# Mutating a minibinder against RlpA

The target is the bacterial endolytic peptidoglycan transglycosylase RlpA.

Target sequence: MRRLTALLMLSGLLAGCSGLPFGGGVPGDYRAEGKASYYGKAHHGNKTASGERFDQNALTAAHRTLPFGTRVKVTNLNNDRSVVVRINDRGPFARGRIIDVSRKAAESLDMIRSGVVPVRVESLK

Starting binder sequence: MKYKGKIGDNLPIEFDEEPKKDEFGDLIVPAKVKFQGKWYYDHMTEEEFRSQLSEEAVEAVLQ

Computed backbone of the complex, before any changes:
């Protein structure tokens, strides 16, 4: 049986995660596919939406709606590399882009040269 | 140069800073976007900017 959980995320409803994989009644299981980019060096030291300073060497990311502090696994679908990041900022808002990761995370994903890659983003416990 | 437009699900977006180049020479367009009542900093790649904003925006911001 194919998982249709990603399609439910497109509805944009409140936490469109209806406990599909196995978290019945445990909202907040997040899974989505889209594009990721990374923050450039020029953003280092700037305040994020959480109030933390952006540190390009920390494993962090921006997401539109996930709570600050949420940990997610980001998988680069071009090469199957993955990394865990913590959400501490808001955005991105360009159509099709669902997460922006720190430079350190982008290095782990081998996406520095390409700049923008297709990813899968999944929450962790 | 200041330019005001819309992005995504009709979100206000403003371009108040000059485009910048990253370490590979690729253009990055700084922006701020209003989402759920608050303004956030964001950026757009050149491809995203050209494909998601109007020709008027391209002329005003990218020259």
């Amino acid at each position: 049986m194919r998982r249709l959980t990603a399609l439910l995320m497109l509805s944009g409803l409140l936490a469109g995660c209806s406990g599909l994989p196995f978290g019945g009644g445990v909202p907040g299981d997040y899974r989505a596919e889209g594009k990721a980019s990374y923050y450039g060096k020029a953003h280092h030291g700037n305040k994020t939406a959480s109030g933390e300073r952006f540190d390009q060497n920390a494993l962090t990311a921006a997401h539109r709606t996930l709570p600050f502090g949420t940990r997610v696994k980001v998988t680069n679908l071009n090469n199957d590399r993955s990394v865990v990041v913590r959400i501490n900022d808001r955005g991105p808002f360009a159509r099709g882009r669902i997460i922006d990761v720190s430079r350190k995370a982008a290095e782990s994903l081998d996406m520095i040269r390409s700049g923008v890659v297709p990813v899968r983003v999944e929450s962790l416990k | 140069m200041k330019y005001k437009g819309k992005i995504g699900d009709n979100l206000p977006i403003e371009f108040d800073e000059e485009p910048k180049k990253d370490e590979f020479g690729d253009l990055i367009v700084p922006a701020k976007v209003k989402f759920q009542g608050k303004w956030y900093y964001d950026h757009m790649t050149e491809e995203e900017f050209r494909s998601q904003l109007s020709e008027e925006a391209v002329e005003a911001v990218l020259q």

All structures and binding outcomes here are computed predictions, not measurements.

## Binder loops and the strands facing the target

Leu53→Met gives an interaction predicted to keep about the strength of the baseline, meaning the best design so far, which is at present the starting binder. Neither side chain at this loop position stays in contact with the target. Leu53 is retained.

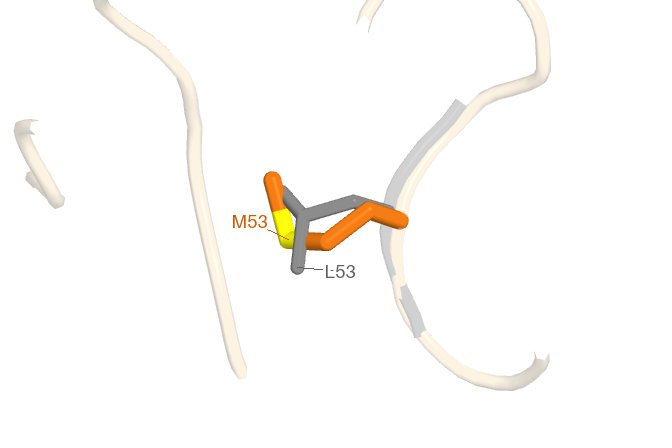
Leu53→Met has no target residue near enough to draw; close-ups show the old side chain in gray, the new one in orange and target residues in blue. Only one of the repeated predictions is pictured each time, with dashes for its possible hydrogen bonds; the text follows the consensus of the predictions, so the two can differ.

For Thr45→Ala, the computed binding call is weakened relative to the baseline. This loop threonine grazes target Val116, and alanine loses that touch. Binder Glu48 settles against target Arg97, apparently without compensating. So faint a lost contact explains the result only tentatively.

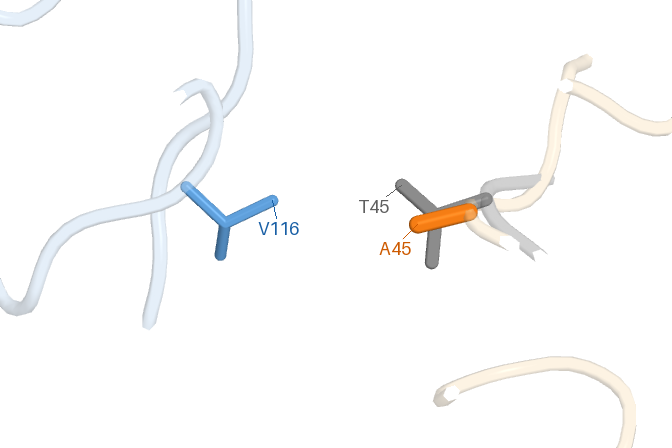
Thr45→Ala beside target Val116.

Phe24→Arg + Tyr40→Met + His43→Glu is predicted to be far weaker than the baseline. The mutant cannot be placed reliably on the target, so its contacts are unknown. In the baseline, loop residue Phe24 rests on target Ile112 and Arg113. On strand 5, Tyr40 lies against target Ala49, Arg90 and Phe93, while His43 hydrogen-bonds to target Ser37 and, through its backbone, to target Arg97. Replacing these rings together probably removes too much support, though no single mutation can be blamed.

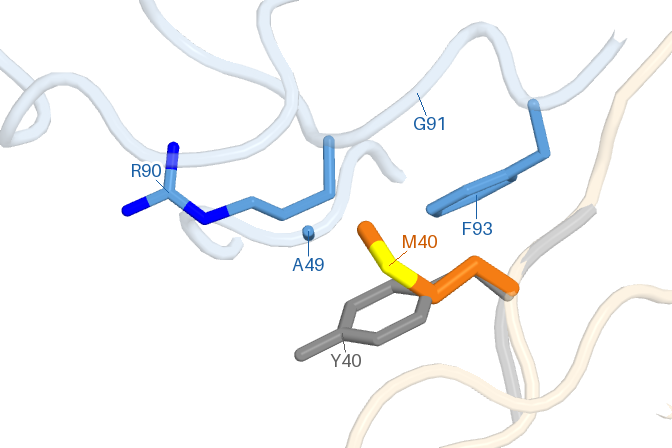
Tyr40→Met, laid onto the earlier design's pose, with target Ala49, Arg90, Gly91 and Phe93.

Carrying Phe35→Thr + His43→Arg, the binder is impaired in predicted binding relative to the baseline. Phe35 on strand 4 spans target Arg64, Thr65 and Phe93, whereas the small threonine reaches only Phe93. Arg43 gives up the hydrogen bond to target Ser37, meets target Tyr39 and forms a salt bridge with target Asp100, but it also brings positive charge near target Arg97. Lost packing, repulsion or both may outweigh the new bridge.

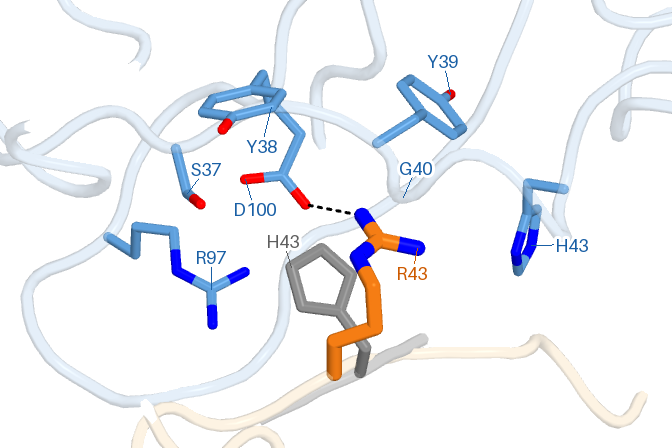
His43→Arg among target residues including Ser37, Tyr39, Arg97 and Asp100.

Benchmarked against the baseline, Lys20→Glu + Thr45→Asn ranks higher for predicted binding, and both mutations are carried forward. Glu20 on strand 3 brushes target Ala42, where lysine had no lasting contact, and Asn45 grazes target Val116 as threonine did. Nearby, binder Tyr41 now lies against target Tyr39, and binder Asp42 and His43 gain hydrogen bonds to the backbones of target Ala94 and Tyr38, respectively. Strand 5 seems better seated, though neither mutation can take the credit alone.

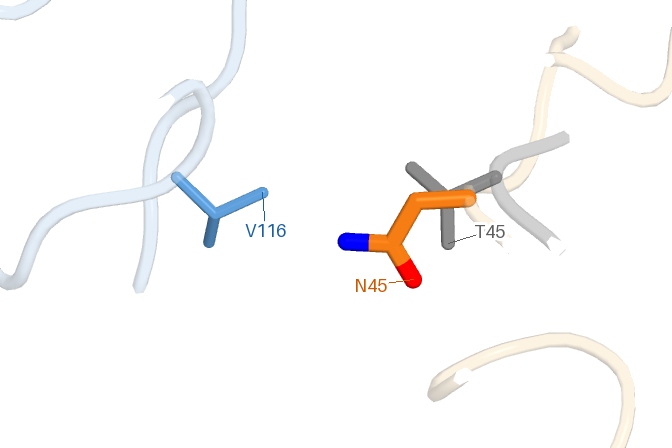
Thr45→Asn beside target Val116.

For Glu23→Tyr + His43→Phe, the modelled result is a loss of binding relative to the new baseline. Tyr23, in a loop, forfeits glutamate's salt bridge with target Arg103 and finds no replacement. Phe43 fits against target Ser37, Tyr38, Tyr39 and Asp100 and keeps the backbone bond to target Arg97, but it cannot make histidine's side-chain hydrogen bonds. Binder Asp42 also loses its bond to target Ala94. Added nonpolar contact appears a poor exchange for these polar interactions.

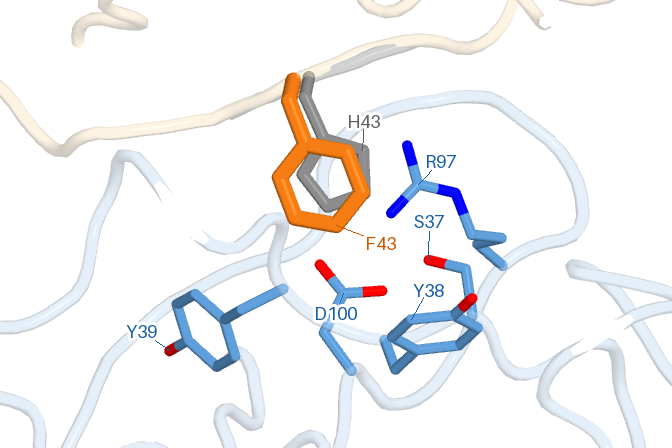
His43→Phe with target Ser37, Tyr38, Tyr39, Arg97 and Asp100.

## In and around the site at target Phe93

The interaction made by Asp42→Ser + Met44→Phe + Glu55→Lys is predicted to gain strength, and this mutant becomes the baseline. On strand 5, Ser42 still touches target Phe93 and hydrogen-bonds to its backbone. It gives up aspartate's contacts with target Pro92 and Ala94 and the salt bridge with target Arg97, but it also removes a negative charge from beside target Asp100. Phe44 lies against target Phe93 and Ala94, where methionine only skimmed the surface. Position 55 on helix 2 has no stable contact either way. Charge relief and fuller packing are both plausible contributors.

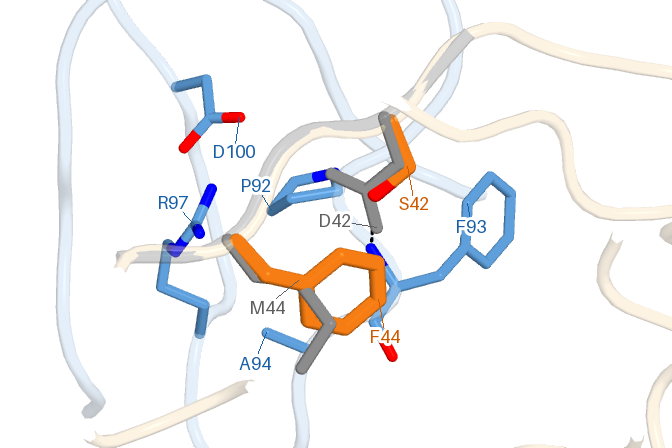
Asp42→Ser and Met44→Phe with target Pro92, Phe93, Ala94, Arg97 and Asp100.

For Val29→Ile, the computed binding call is improved relative to the baseline, so Ile29 is kept. Neither residue at this strand 4 position holds a contact with the target, and the interface does not explain the gain. The extra methylene might help fill the binder's own fold.

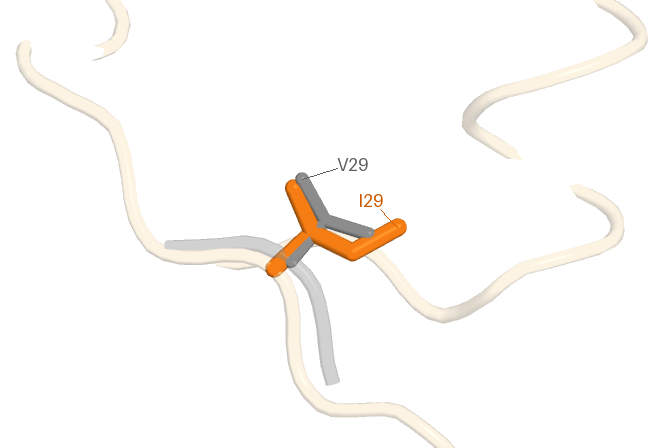
Val29→Ile, with no target residue near enough to draw.

Phe44→Ala + Glu48→Lys is predicted to be far weaker than the updated baseline, and no dependable bound arrangement emerges. In the baseline, Phe44 rests on target Ala94, and Glu48 on helix 1 forms a salt bridge with target Arg97. Removing the ring while turning a charge attraction into likely repulsion could undo this patch, but the effects are not separated.

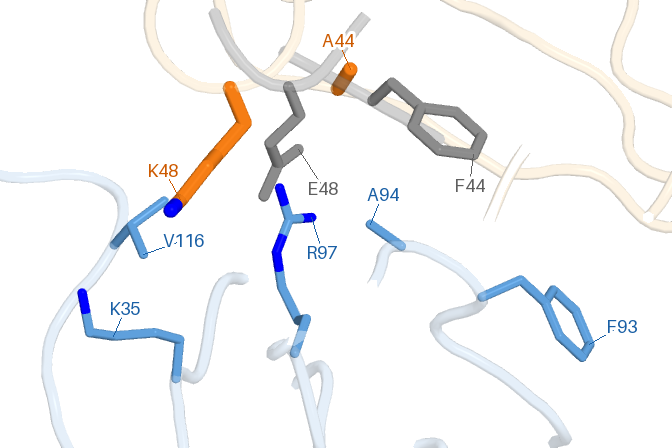
Glu48→Lys and Phe44→Ala with target Lys35, Phe93, Ala94, Arg97 and Val116.

With Phe44→Trp + Gln52→Trp, the binder is expected to bind far less well than the baseline. Trp44 still meets target Ala94. On helix 1, Trp52 stays against target Arg95 but loses glutamine's hydrogen bond to that residue's backbone, along with its contact with target Ala94. Binder Ser42 also lets go of target Phe93, and binder Phe35 of target Thr65, suggesting that the bulky rings disturb the surrounding fit.

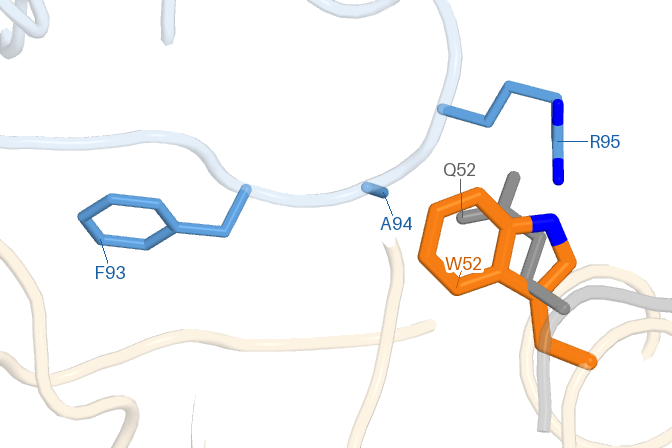
Gln52→Trp with target Phe93, Ala94 and Arg95.

Set against the baseline, Tyr40→Phe ranks about equally for predicted binding. Phenylalanine covers target Ala49, Arg90 and Phe93 just as tyrosine does, so the hydroxyl seems dispensable. Tyr40 stays.

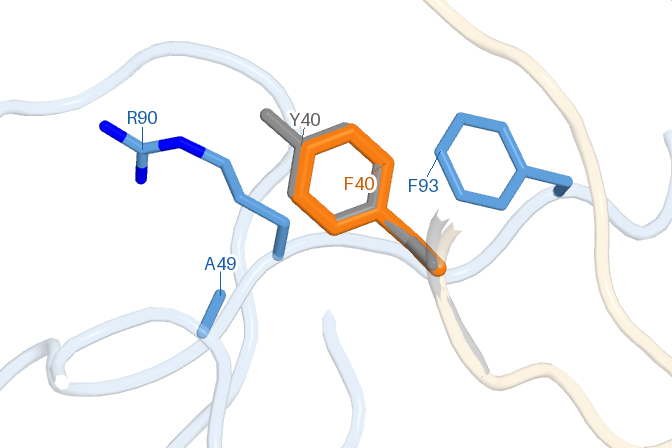
Tyr40→Phe with target Ala49, Arg90 and Phe93.

## The rim near target Gly40 and Ala42

For Glu20→Ser, modelled binding is roughly at parity with the baseline. Serine drops glutamate's light touch on target Ala42, which apparently contributes little. Glu20 is retained.

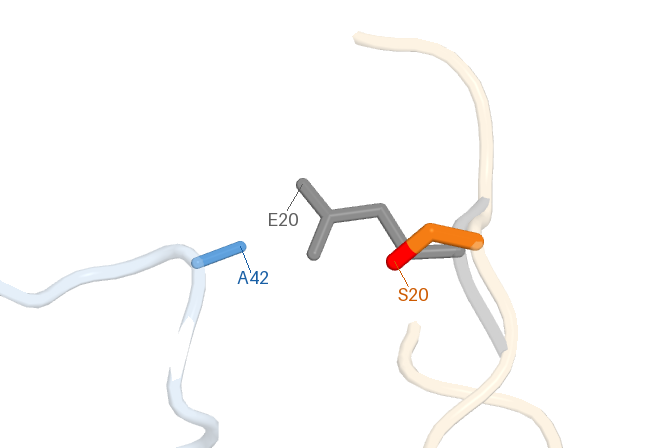
Glu20→Ser beside target Ala42.

The interaction made by Ile28→Asn is predicted to hold about the baseline's strength, and the mutation is not adopted. This strand 4 position loses a glancing contact with target Gly40. Binder Glu23 gains a salt bridge with target Lys41, and binder His43 swaps its hydrogen bond to target Tyr38 for bonds to target Arg97 and Asp100, with no evident net benefit.

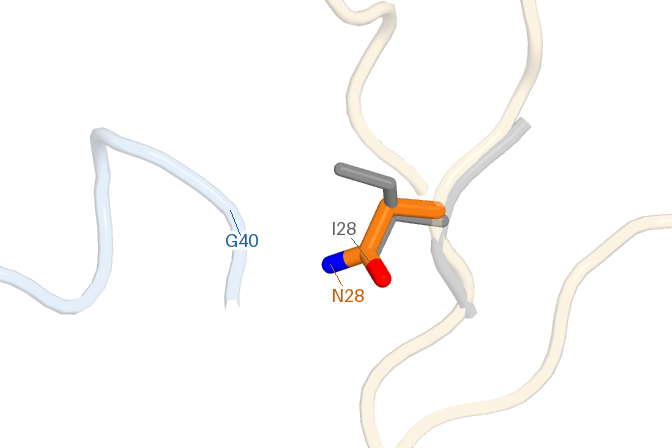
Ile28→Asn beside target Gly40.

## Along target Pro92 to Asp100, and toward Val116

For Glu18→Pro + Glu20→Ser + Ser42→Asp, the computed binding call is greatly weakened relative to the baseline. Loop position 18 has no lasting target contact before or after, and Ser20 loses the touch on target Ala42. Asp42 recovers its contact with target Pro92, its hydrogen bond to target Ala94 and its salt bridge with target Arg97, but again sits near target Asp100. Repulsion there and proline's restriction of the backbone are both possible costs.

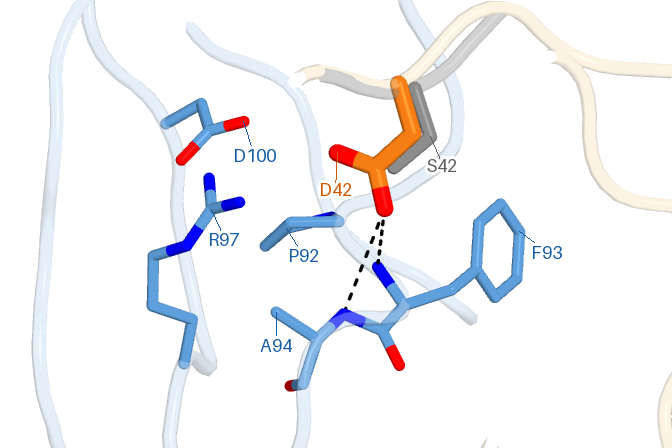
Ser42→Asp with target Pro92, Phe93, Ala94, Arg97 and Asp100.

Gln52→Tyr is predicted to be far weaker than the baseline. Tyrosine preserves the packing against target Ala94 and Arg95 but lacks the hydrogen bond to the Arg95 backbone. Tryptophan lost the same bond, and this lone mutation suggests that glutamine's slender, hydrogen-bonding amide suits the site better than a ring.

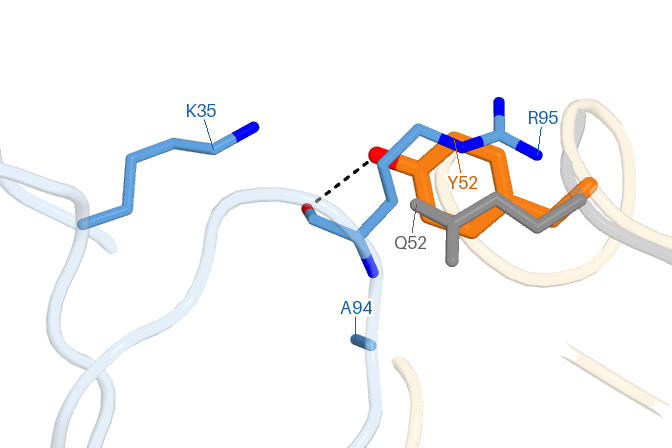
Gln52→Tyr with target Lys35, Ala94 and Arg95.

Carrying Glu20→Ala + Phe35→Trp + Glu48→Ser, the binder falls below the baseline in expected binding. Ala20 no longer brushes target Ala42, while Trp35 keeps phenylalanine's contacts with target Arg64, Thr65 and Phe93. Ser48 loses the salt bridge with target Arg97. That loss is the likeliest cause, although no mutant changes Glu48 alone.

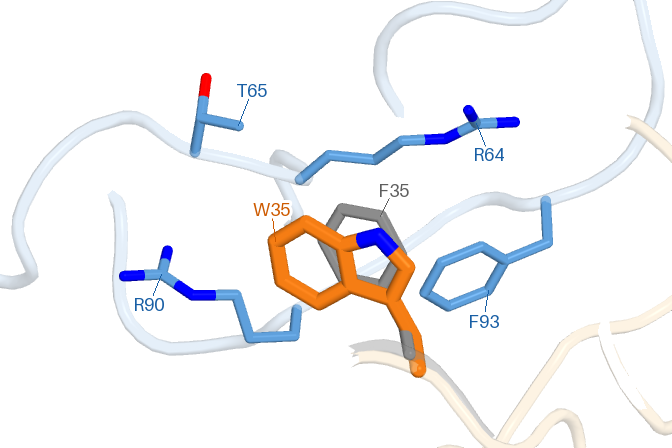
Phe35→Trp with target Arg64, Thr65, Arg90 and Phe93.

Compared with the baseline, Glu20→Ser + Ser42→Asp ranks lower for predicted binding. Its contacts match those of the mutant that also carried Pro18: Asp42 lies near both target Arg97 and Asp100, and binder His43 shifts a hydrogen bond from target Tyr38 to Asp100. The loss is smaller here, which suggests that proline adds a penalty the contacts do not show.

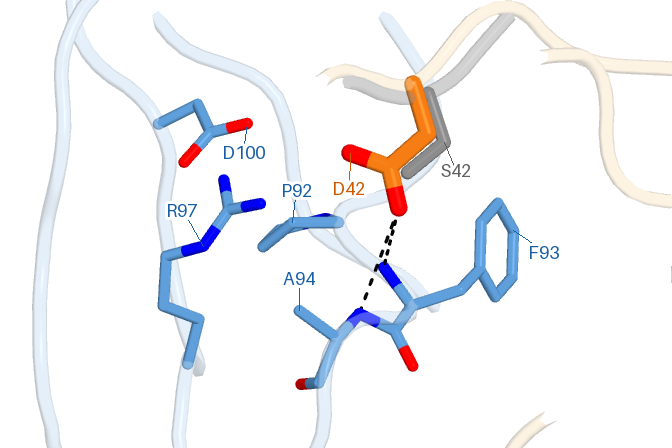
Ser42→Asp amid target Pro92, Phe93, Ala94, Arg97 and Asp100.

For Ser42→Asp alone, the modelled result is a loss of binding relative to the baseline. Both residues touch target Phe93 and bond to its backbone, and aspartate adds interactions with target Pro92, Ala94 and Arg97. The cost of holding a carboxylate near target Asp100, perhaps partly stripped of water, probably exceeds those gains. This comparison isolates serine as the favored residue of the two.

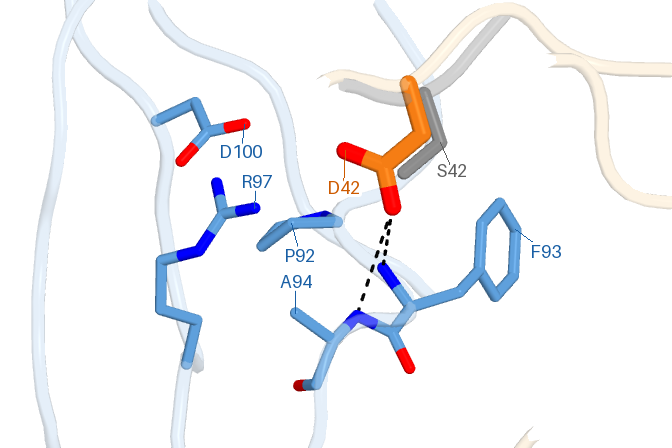
Ser42→Asp, drawn with target Pro92, Phe93, Ala94, Arg97 and Asp100.

The interaction made by Asn45→Leu is predicted to lose strength against the baseline, so Asn45 stays. Leucine sits against target Val116, where asparagine only grazes Val116 and Arg97. However, binder Tyr41 comes away from target Tyr39 and target His43, and binder Ser42 loses its hydrogen bond to target Phe93. Closer contact in the loop may come at the expense of strand 5.

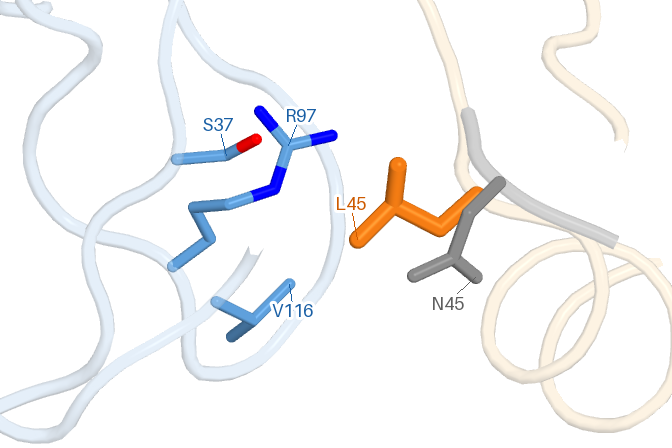
Asn45→Leu with target Ser37, Arg97 and Val116.

## The whole interface

The best design carries Lys20→Glu + Val29→Ile + Asp42→Ser + Met44→Phe + Thr45→Asn + Glu55→Lys. It is predicted to bind far better than the starting binder, and its interface is modelled with confidence.

Final binder sequence: MKYKGKIGDNLPIEFDEEPEKDEFGDLIIPAKVKFQGKWYYSHFNEEEFRSQLSKEAVEAVLQ

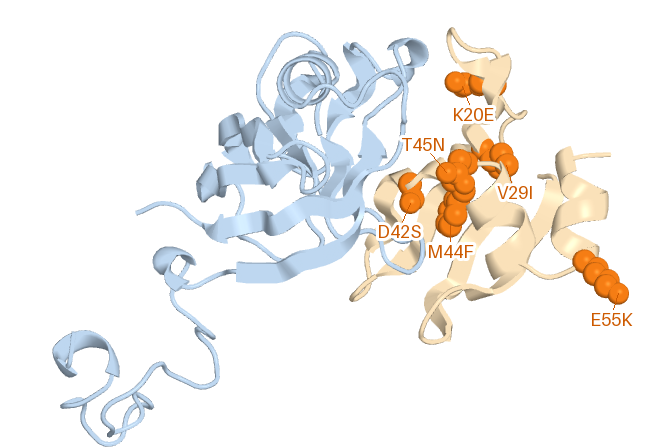
The final complex, with the target in pale blue, the binder in pale orange and side chains that differ from the start as orange spheres.

The predictions favor a binder that surrounds target Phe93 with nonpolar side chains: Val33, Phe35 and an aromatic ring at position 40, where tyrosine and phenylalanine do about equally well. Binder Phe44 covers target Ala94, Tyr41 meets target Tyr39 and target His43, and Phe24 rests on target Ile112 and Arg113, though none of these is tested alone.

Among the binder's polar positions, the clearest preferences are a small, neutral serine at 42, bonded to the backbone of target Phe93, and glutamine at 52, bonded to the backbone of target Arg95. Combined mutations also suggest keeping a hydrogen-bonding histidine at 43 and glutamates at 23 and 48, opposite target Arg103 and Arg97. Asparagine is favored over leucine at 45, and isoleucine over valine at 29, away from direct contact.

The predictions disfavor aspartate at 42, large aromatic rings at 52, alanine or leucine at 45 and, probably, proline at 18. They favor preserving hydrogen bonds to the target's backbone and avoiding like charges over simply adding contact.